Researcher: I have two sequences to start from. The target is poly [ADP-ribose] polymerase from Polarella glacialis, possibly only one domain of it: MQADMSKASLFDYAAITAQADLWARKVLPSGLQFYANPGLGDPTCPAAKKYEAGVGALGCADTSQAEFAWHGTGTLAGVQSICWDNLNPALRRGQSYGAGEYFSVAATNSFSFAKGTGYLIVCLLLTGPHKSTHATIRVVNNPQTGTAMYCLPVGVVDYIGSGDPQLNGSGRLLL
The binder is a minibinder of 80 residues, and this is its starting design: RRRRIRIMLGWPDDDISDEELERYEELTAEVLQSLSRRQLRRLADFIASIGDEIEDGPVFLDVEFDEDDDDRELRFRRRR

Predicted complex (target, then binder):
């Protein structure tokens, strides 16, 4: 029950998603709605494929080499796009602690970047070559090519009652 | 009954201590626990109105509210 149930394959997206939901409820106040990223059930999902390439590139074995963290982005379209396509190193802004995508294991800083959306993205971060600044801030320097990512958008928390973020699996709405 | 909680928006300056960052993380968590859904929506709207300023450094915000009152008693005041 204990040790052999505490680790999961880095590709067991059902288990990872269940763990993300539990983690988010421990870190943020009760009454929040969690929405799993349906892209993780779609074998064509670029977000998952890039993460899988990242797992391979880093040689990670299981979830003991990963941690959950929050990411905030300022538009609903951005939330949807990240869940389908993963984060995009070409869209970096700020970079106060160096090049990378920025996350926090506490919701403090990430929720401010969510601005008026009220959504926070729960991501699984592969540990290893990442920078940790301060106790809670993570800077993940994903390859600029964008073909491998050391992070996985697992789900979204709606902490103000904005409703279903409509993560439809394609992420690519007929715009 | 009337509360005033200072929170930090955006990423801290590099020279913030781990202790000070932890304090702001606790204060922010307390705001998220204390505000009603309606009050959280107003906070989110206020953060949106600050725009891209948080990309350039931290913004400090005093959140003032009565725990039992509606959102008419909710105040946001930027601090330096």
């Amino acid at each position: 029950m204990q040790a052999d149930m505490s680790k999961a394959s880095l590709f067991d997206y059902a288990a990872i998603t269940a763990q993300a939901d539990l983690w988010a409820r421990k870190v943020l106040p009760s009454g929040l709605q969690f929405y799993a990223n349906p892209g993780l059930g779609d074998p064509t999902c670029p977000a998952a494929k890039k993460y899988e390439a990242g797992v391979g590139a880093l040689g990670c074995a299981d979830t003991s080499q990963a941690e959950f963290a929050w990411h905030g982005t300022g538009t609903l379209a951005g939330v949807q796009s990240i869940c389908w396509d993963n984060l995009n190193p070409a869209l970096r802004r700020g970079q106060s602690y160096g090049a990378g995508e920025y996350f926090s294991v506490a919701a403090t800083n990430s929720f401010s970047f969510a601005k008026g959306t009220g959504y926070l993205i729960v991501c699984l971060l592969l540990t290893g070559p990442h920078k940790s600044t301060h106790a809670t801030i993570r800077v993940v320097n994903n390859p600029q090519t964008g073909t491998a990512m050391y992070c996985l958008p697992v789900g979204v928390v709606d902490y103000i009652g904005s409703g279903d973020p409509q993560l439809n699996g394609s992420g690519r709405l007929l715009l | 009954r009337r509360r005033r909680i200072r929170i930090m928006l955006g990423w801290p300056d590099d020279d913030i201590s781990d202790e000070e960052l932890e304090r702001y993380e606790e204060l922010t968590a307390e705001v998220l626990q204390s505000l009603s859904r309606r009050q959280l929506r107003r906070l989110a709207d206020f953060i949106a109105s600050i725009g891209d300023e948080i990309e350039d450094g931290p913004v400090f915000l005093d959140v003032e509210f009565d725990e039992d009152d509606d959102d008419r008693e909710l105040r946001f005041r930027r601090r330096r």
Where do the two meet?

Modeller: In the starting model, the binder covers a largely aromatic patch of the target: Y97, Y102, F103, F111 and F113, with I137 beside them. Basic R93 and K115 lie at one edge, H134 to T136 at another, and P29, Y159 and I160 further out. The binder reaches this patch with a loop around W11, one face of each of its first two helices, and a short stretch from D52 to E55. Every structure and every binding effect we discuss is computed; none is a laboratory result.

Researcher: Begin in the first helix, with L32→Y. The leucine packs against target P29 and Y159. Rate the swap as a modification to the binder's binding.

Modeller: Beneficial, most likely, by a plain margin, so this candidate becomes the incumbent. In the model, Y32 keeps Y159 and exchanges P29 for F111. A likely reason is that an aromatic ring suits a place between two aromatic target residues.

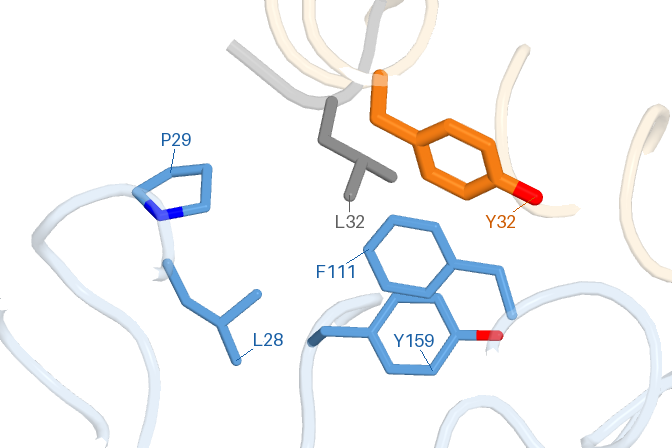
Close-up of L32→Y, with the old side chain in gray, the new one in orange and target residues L28, P29, F111 and Y159 in blue. Each close-up shows one of several predicted models, with close polar atoms joined by dashes; only those that persist from model to model count as bonds in the text.

Researcher: Next, E55→D in the third helix. Is it expected to increase the affinity of the binder for the target?

Modeller: E55 forms a salt bridge with target K115. No; a large decrease is expected, and the incumbent stays. Yet D55 still pairs with K115 and adds R93, so the local contacts don't explain the result. The modelled losses are elsewhere: W11 leaves Y97, I16 leaves H134, and D18 loses its hydrogen bond to the backbone of A135.

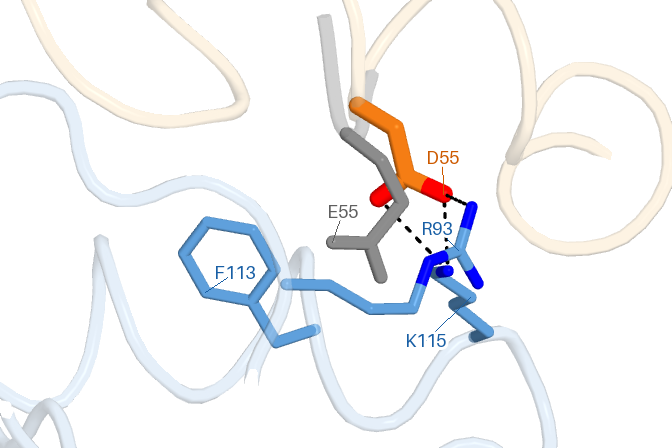
Close-up of E55→D with target residues R93, F113 and K115.

Researcher: Now the loop, with G10→D. The glycine's backbone hydrogen-bonds to target S112. Does this candidate look likely to gain or lose affinity?

Modeller: Likely to lose affinity, and heavily, so it is dropped. The model can't place this variant on the target with confidence, which leaves no new contacts to read. Glycine has no side chain, so the added bulk and charge may be what the site can't take.

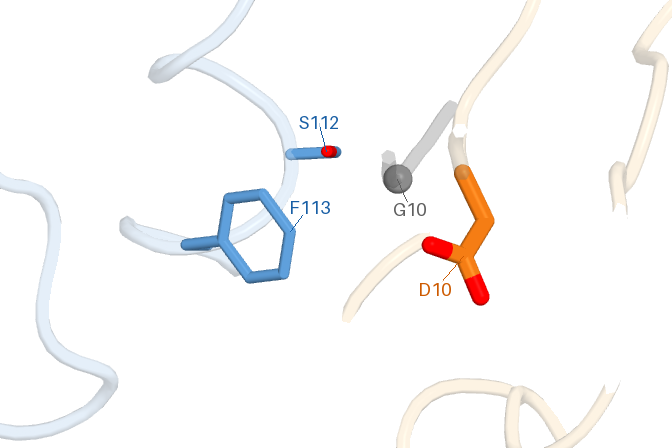
Close-up of G10→D, the variant laid onto the earlier design's pose, with target residues S112 and F113.

Researcher: L21→I is a subtle one, in the first helix. How would you rate it for binding?

Modeller: L21 packs on target H134. Harmful, most likely, and severely so; the incumbent holds. I21 touches A135 instead, and W11, I16 and D18 each lose a contact as well. Both side chains are greasy and equal in size, so the difference probably lies in shape.

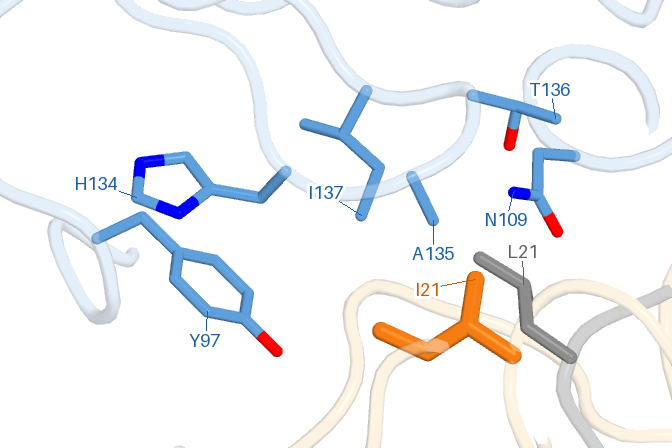
Close-up of L21→I with target residues Y97, N109, H134, A135, T136 and I137.

Researcher: Then W11→E. The tryptophan sits in the loop among target Y97, Y102, S104, F113 and I137. Is an increase in affinity expected?

Modeller: No; a large decrease is expected, and the candidate is set aside. The predicted pose shifts, and E11 lies against G94 and S96, with hydrogen bonds to S96 and to the backbone of Q95 and S96. Those polar contacts probably can't replace a large aromatic side chain among aromatic neighbours.

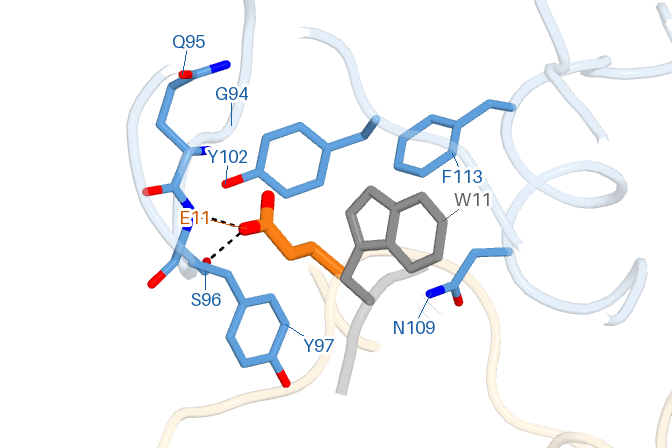
Close-up of W11→E with target residues G94, Q95, S96, Y97, Y102, N109 and F113.

Researcher: Consider D18→E, at the start of the first helix. Assess whether it gains or loses affinity.

Modeller: D18 hydrogen-bonds to the backbone of target A135. The variant is likely to lose affinity, by a wide margin, and the incumbent remains. E18 makes only slight contact with H134 and A135, and the hydrogen bond is gone. The charge is unchanged, so the extra length is the likely problem.

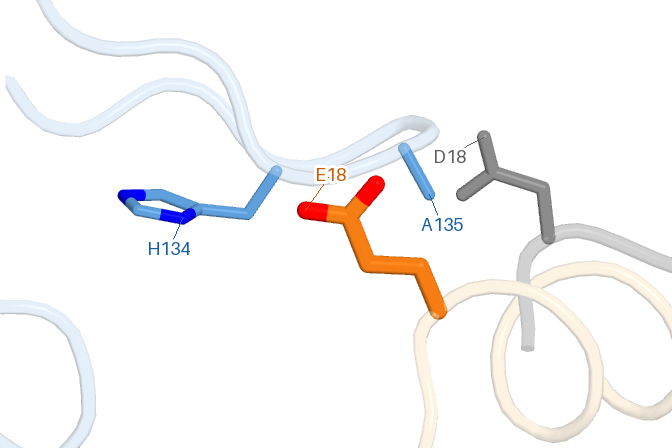
Close-up of D18→E with target residues H134 and A135.

Researcher: L9→D is in the short strand before the loop, where the leucine packs on target S112. Your rating?

Modeller: Harmful, most likely, and again by a large amount, so it isn't kept. No trustworthy placement on the target comes out of the model. The swap puts a charge where a greasy side chain was, close to target F111 and F113, and that is a plausible cause.

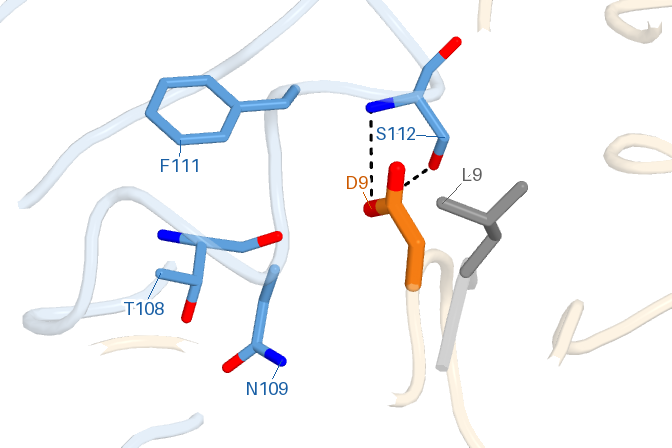
Close-up of L9→D with target residues T108, N109, F111 and S112.

Researcher: What about P58→Y, in a loop with no steady contact to the target? Is affinity expected to rise?

Modeller: No; a large decrease is expected, and the incumbent stands. Y58 finds no steady contact either. W11, I16 and D18 each lose a contact in the model, but nothing at position 58 explains why.

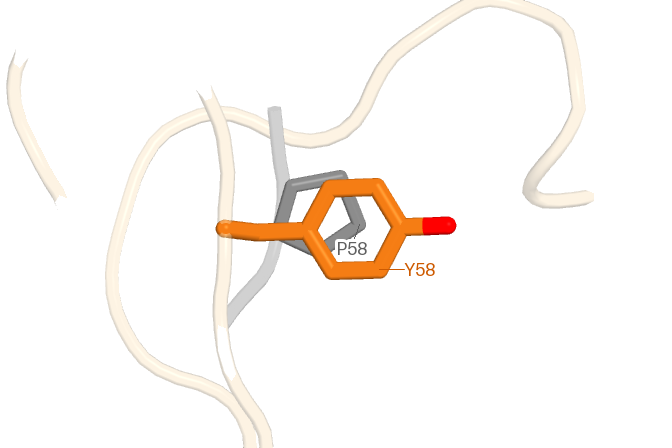
Close-up of P58→Y, where no target residue is close enough to be drawn.

Researcher: D13→E keeps the charge. The aspartate only grazes target Y97 and H134. Gain or loss?

Modeller: Likely a loss of affinity, and a large one, so the swap is not carried forward. E13 grazes Y97 alone. Nearby, W11 gives up Y97 and S104, and the backbone of P12 loses its hydrogen bond to Y97. The loop seems disturbed, though the contacts don't show how one extra carbon would do it.

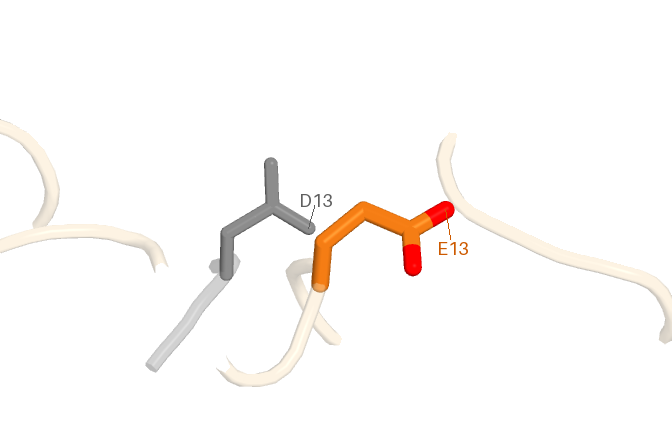
Close-up of D13→E, where no target residue is close enough to be drawn.

Researcher: One residue along is D14→N. The aspartate packs on target Y97, and its backbone hydrogen-bonds to H134. Rate it, please.

Modeller: Harmful, most likely, and strongly so; the incumbent is unchanged. N14 still packs on Y97, but the backbone hydrogen bond to H134 is missing, and W11, I16 and D18 lose contacts too. The contacts give no clear reason why so small a change should cost so much.

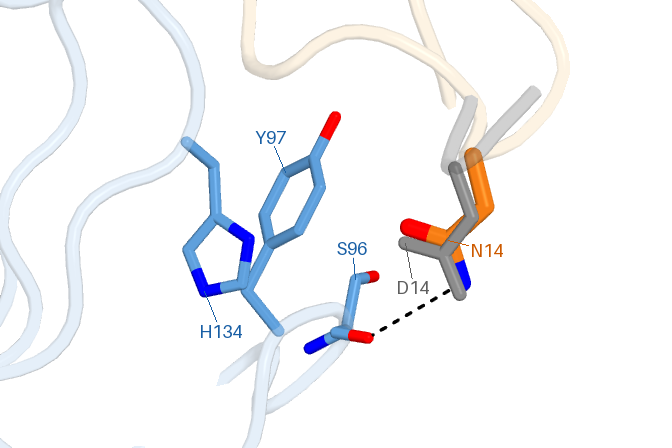
Close-up of D14→N with target residues S96, Y97 and H134.

Researcher: In the second helix, A48→E. Is this swap expected to increase affinity?

Modeller: A48 packs on target K115. Yes, a plain increase is expected, and this candidate becomes the incumbent. E48 stays against K115 and adds a hydrogen bond to the backbone of G116, while D52 gains a salt bridge with K115. An acid beside a basic residue is a sensible match.

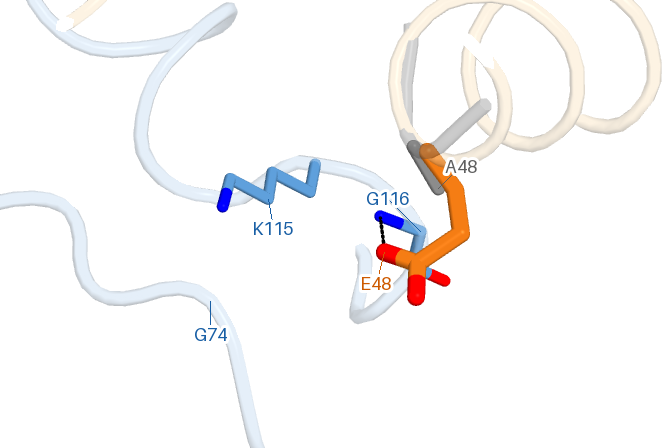
Close-up of A48→E with target residues G74, K115 and G116.

Researcher: Now E25→K. In the first helix, E25 packs on target A106, N109 and T136 and hydrogen-bonds to N109 and T136. Does the variant gain or lose?

Modeller: It is likely to lose a great deal of affinity, and it is rejected. The model has no reliable pose for it. The swap reverses the charge and removes the side chain that made both hydrogen bonds, which probably accounts for much of the damage.

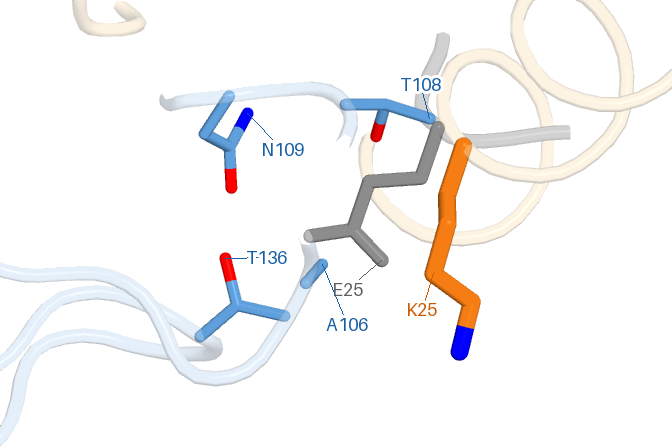
Close-up of E25→K with target residues A106, T108, N109 and T136.

Researcher: A29→F is in the same helix, where the alanine only brushes target T108. How does it rate?

Modeller: Neutral, most likely, so the incumbent keeps its place. F29 does pack on target L28, P29 and T108. Against that, D52 loses its modelled salt bridges with R93 and K115, and I54 loses F113. The gains and losses may simply offset each other.

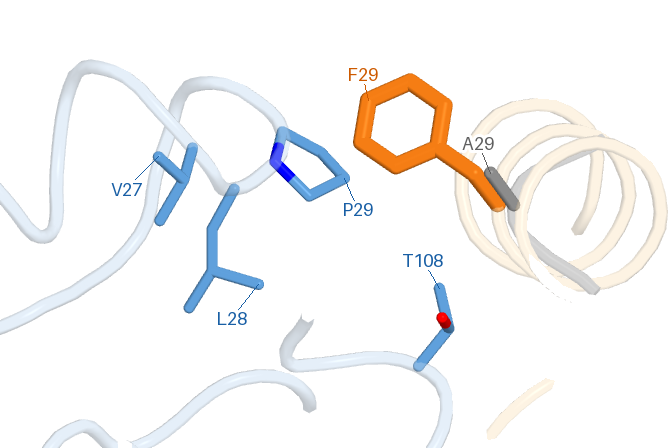
Close-up of A29→F with target residues V27, L28, P29 and T108.

Researcher: Back to the loop for D14→P. In the incumbent, D14 packs on target Y97. Is an increase expected?

Modeller: Yes, a plain increase is expected, and the incumbent now carries P14. The proline packs on both S96 and Y97, and W11 picks up F103, although E25 lets go of A106. Proline's greasy ring probably suits the aromatic Y97 better than a polar side chain does.

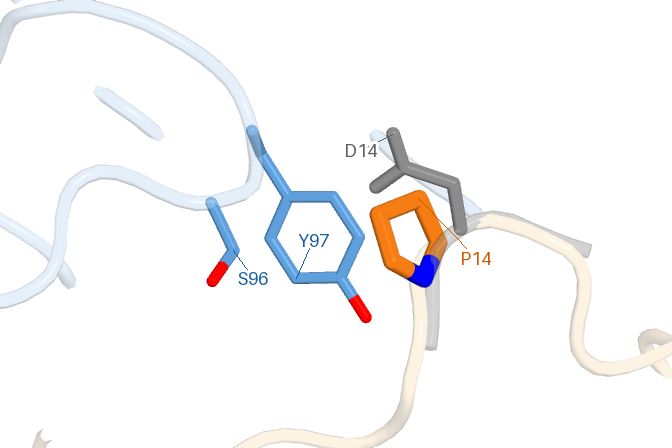
Close-up of D14→P with target residues S96 and Y97.

Researcher: And E48→I? The glutamate packs on target K115 and hydrogen-bonds to the backbone of G116. Gain or loss?

Modeller: Likely a large loss of affinity, so E48 stays. I48 packs on K115 and G116 but can't make that hydrogen bond. R41 also loses its hydrogen bond to G116, and D52 its salt bridge with K115. A greasy side chain gives up the charge that suits K115.

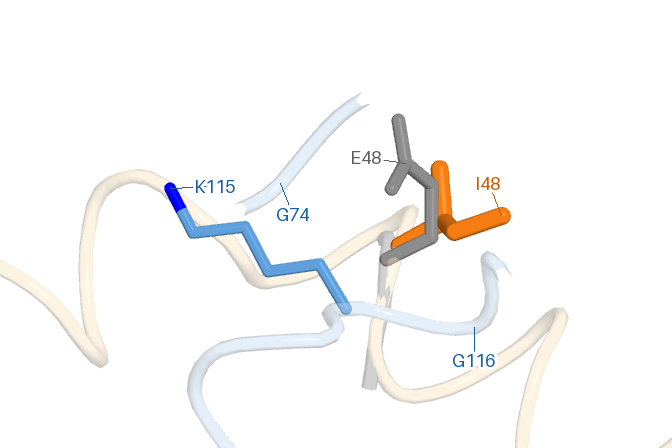
Close-up of E48→I with target residues G74, K115 and G116.

Researcher: So which design is best overall?

Modeller: The incumbent at this point, which is the starting design with L32→Y, A48→E and D14→P. It is predicted to bind far better than the start, and its modelled interface is confident. Its sequence is: RRRRIRIMLGWPDPDISDEELERYEELTAEVYQSLSRRQLRRLADFIESIGDEIEDGPVFLDVEFDEDDDDRELRFRRRR

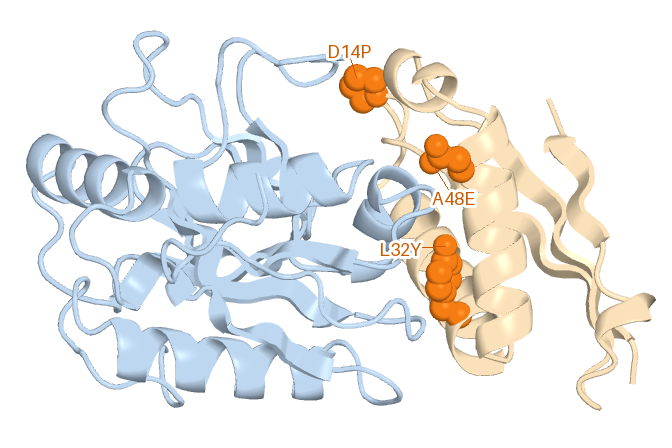
The whole final complex, with the target in pale blue, the binder in pale orange and the side chains that differ from the start as orange spheres.

Researcher: What does this target want from a binder?

Modeller: The predictions favor a large aromatic at 11, set among target Y102, F103 and F113, with greasy leucines at 9 and 21 and a bare glycine at 10. Position 14 does best with proline against Y97, and position 32 with tyrosine beside F111 and Y159. Acids belong where they have a partner: D18 at the backbone of A135, E25 at N109 and T136, E48 by K115 and G116, and D52 near R93 and K115, though D52 itself was never varied.

Researcher: And what should be avoided?

Modeller: Acids at 9, 10 or 11, a lysine at 25, and a greasy side chain at 48. Length and shape matter too: glutamate at 18 and isoleucine at 21 are both predicted to cost a lot. Positions 13, 55 and 58 are best left alone, though the contacts don't say why. Position 29 tolerates a phenylalanine without any expected benefit.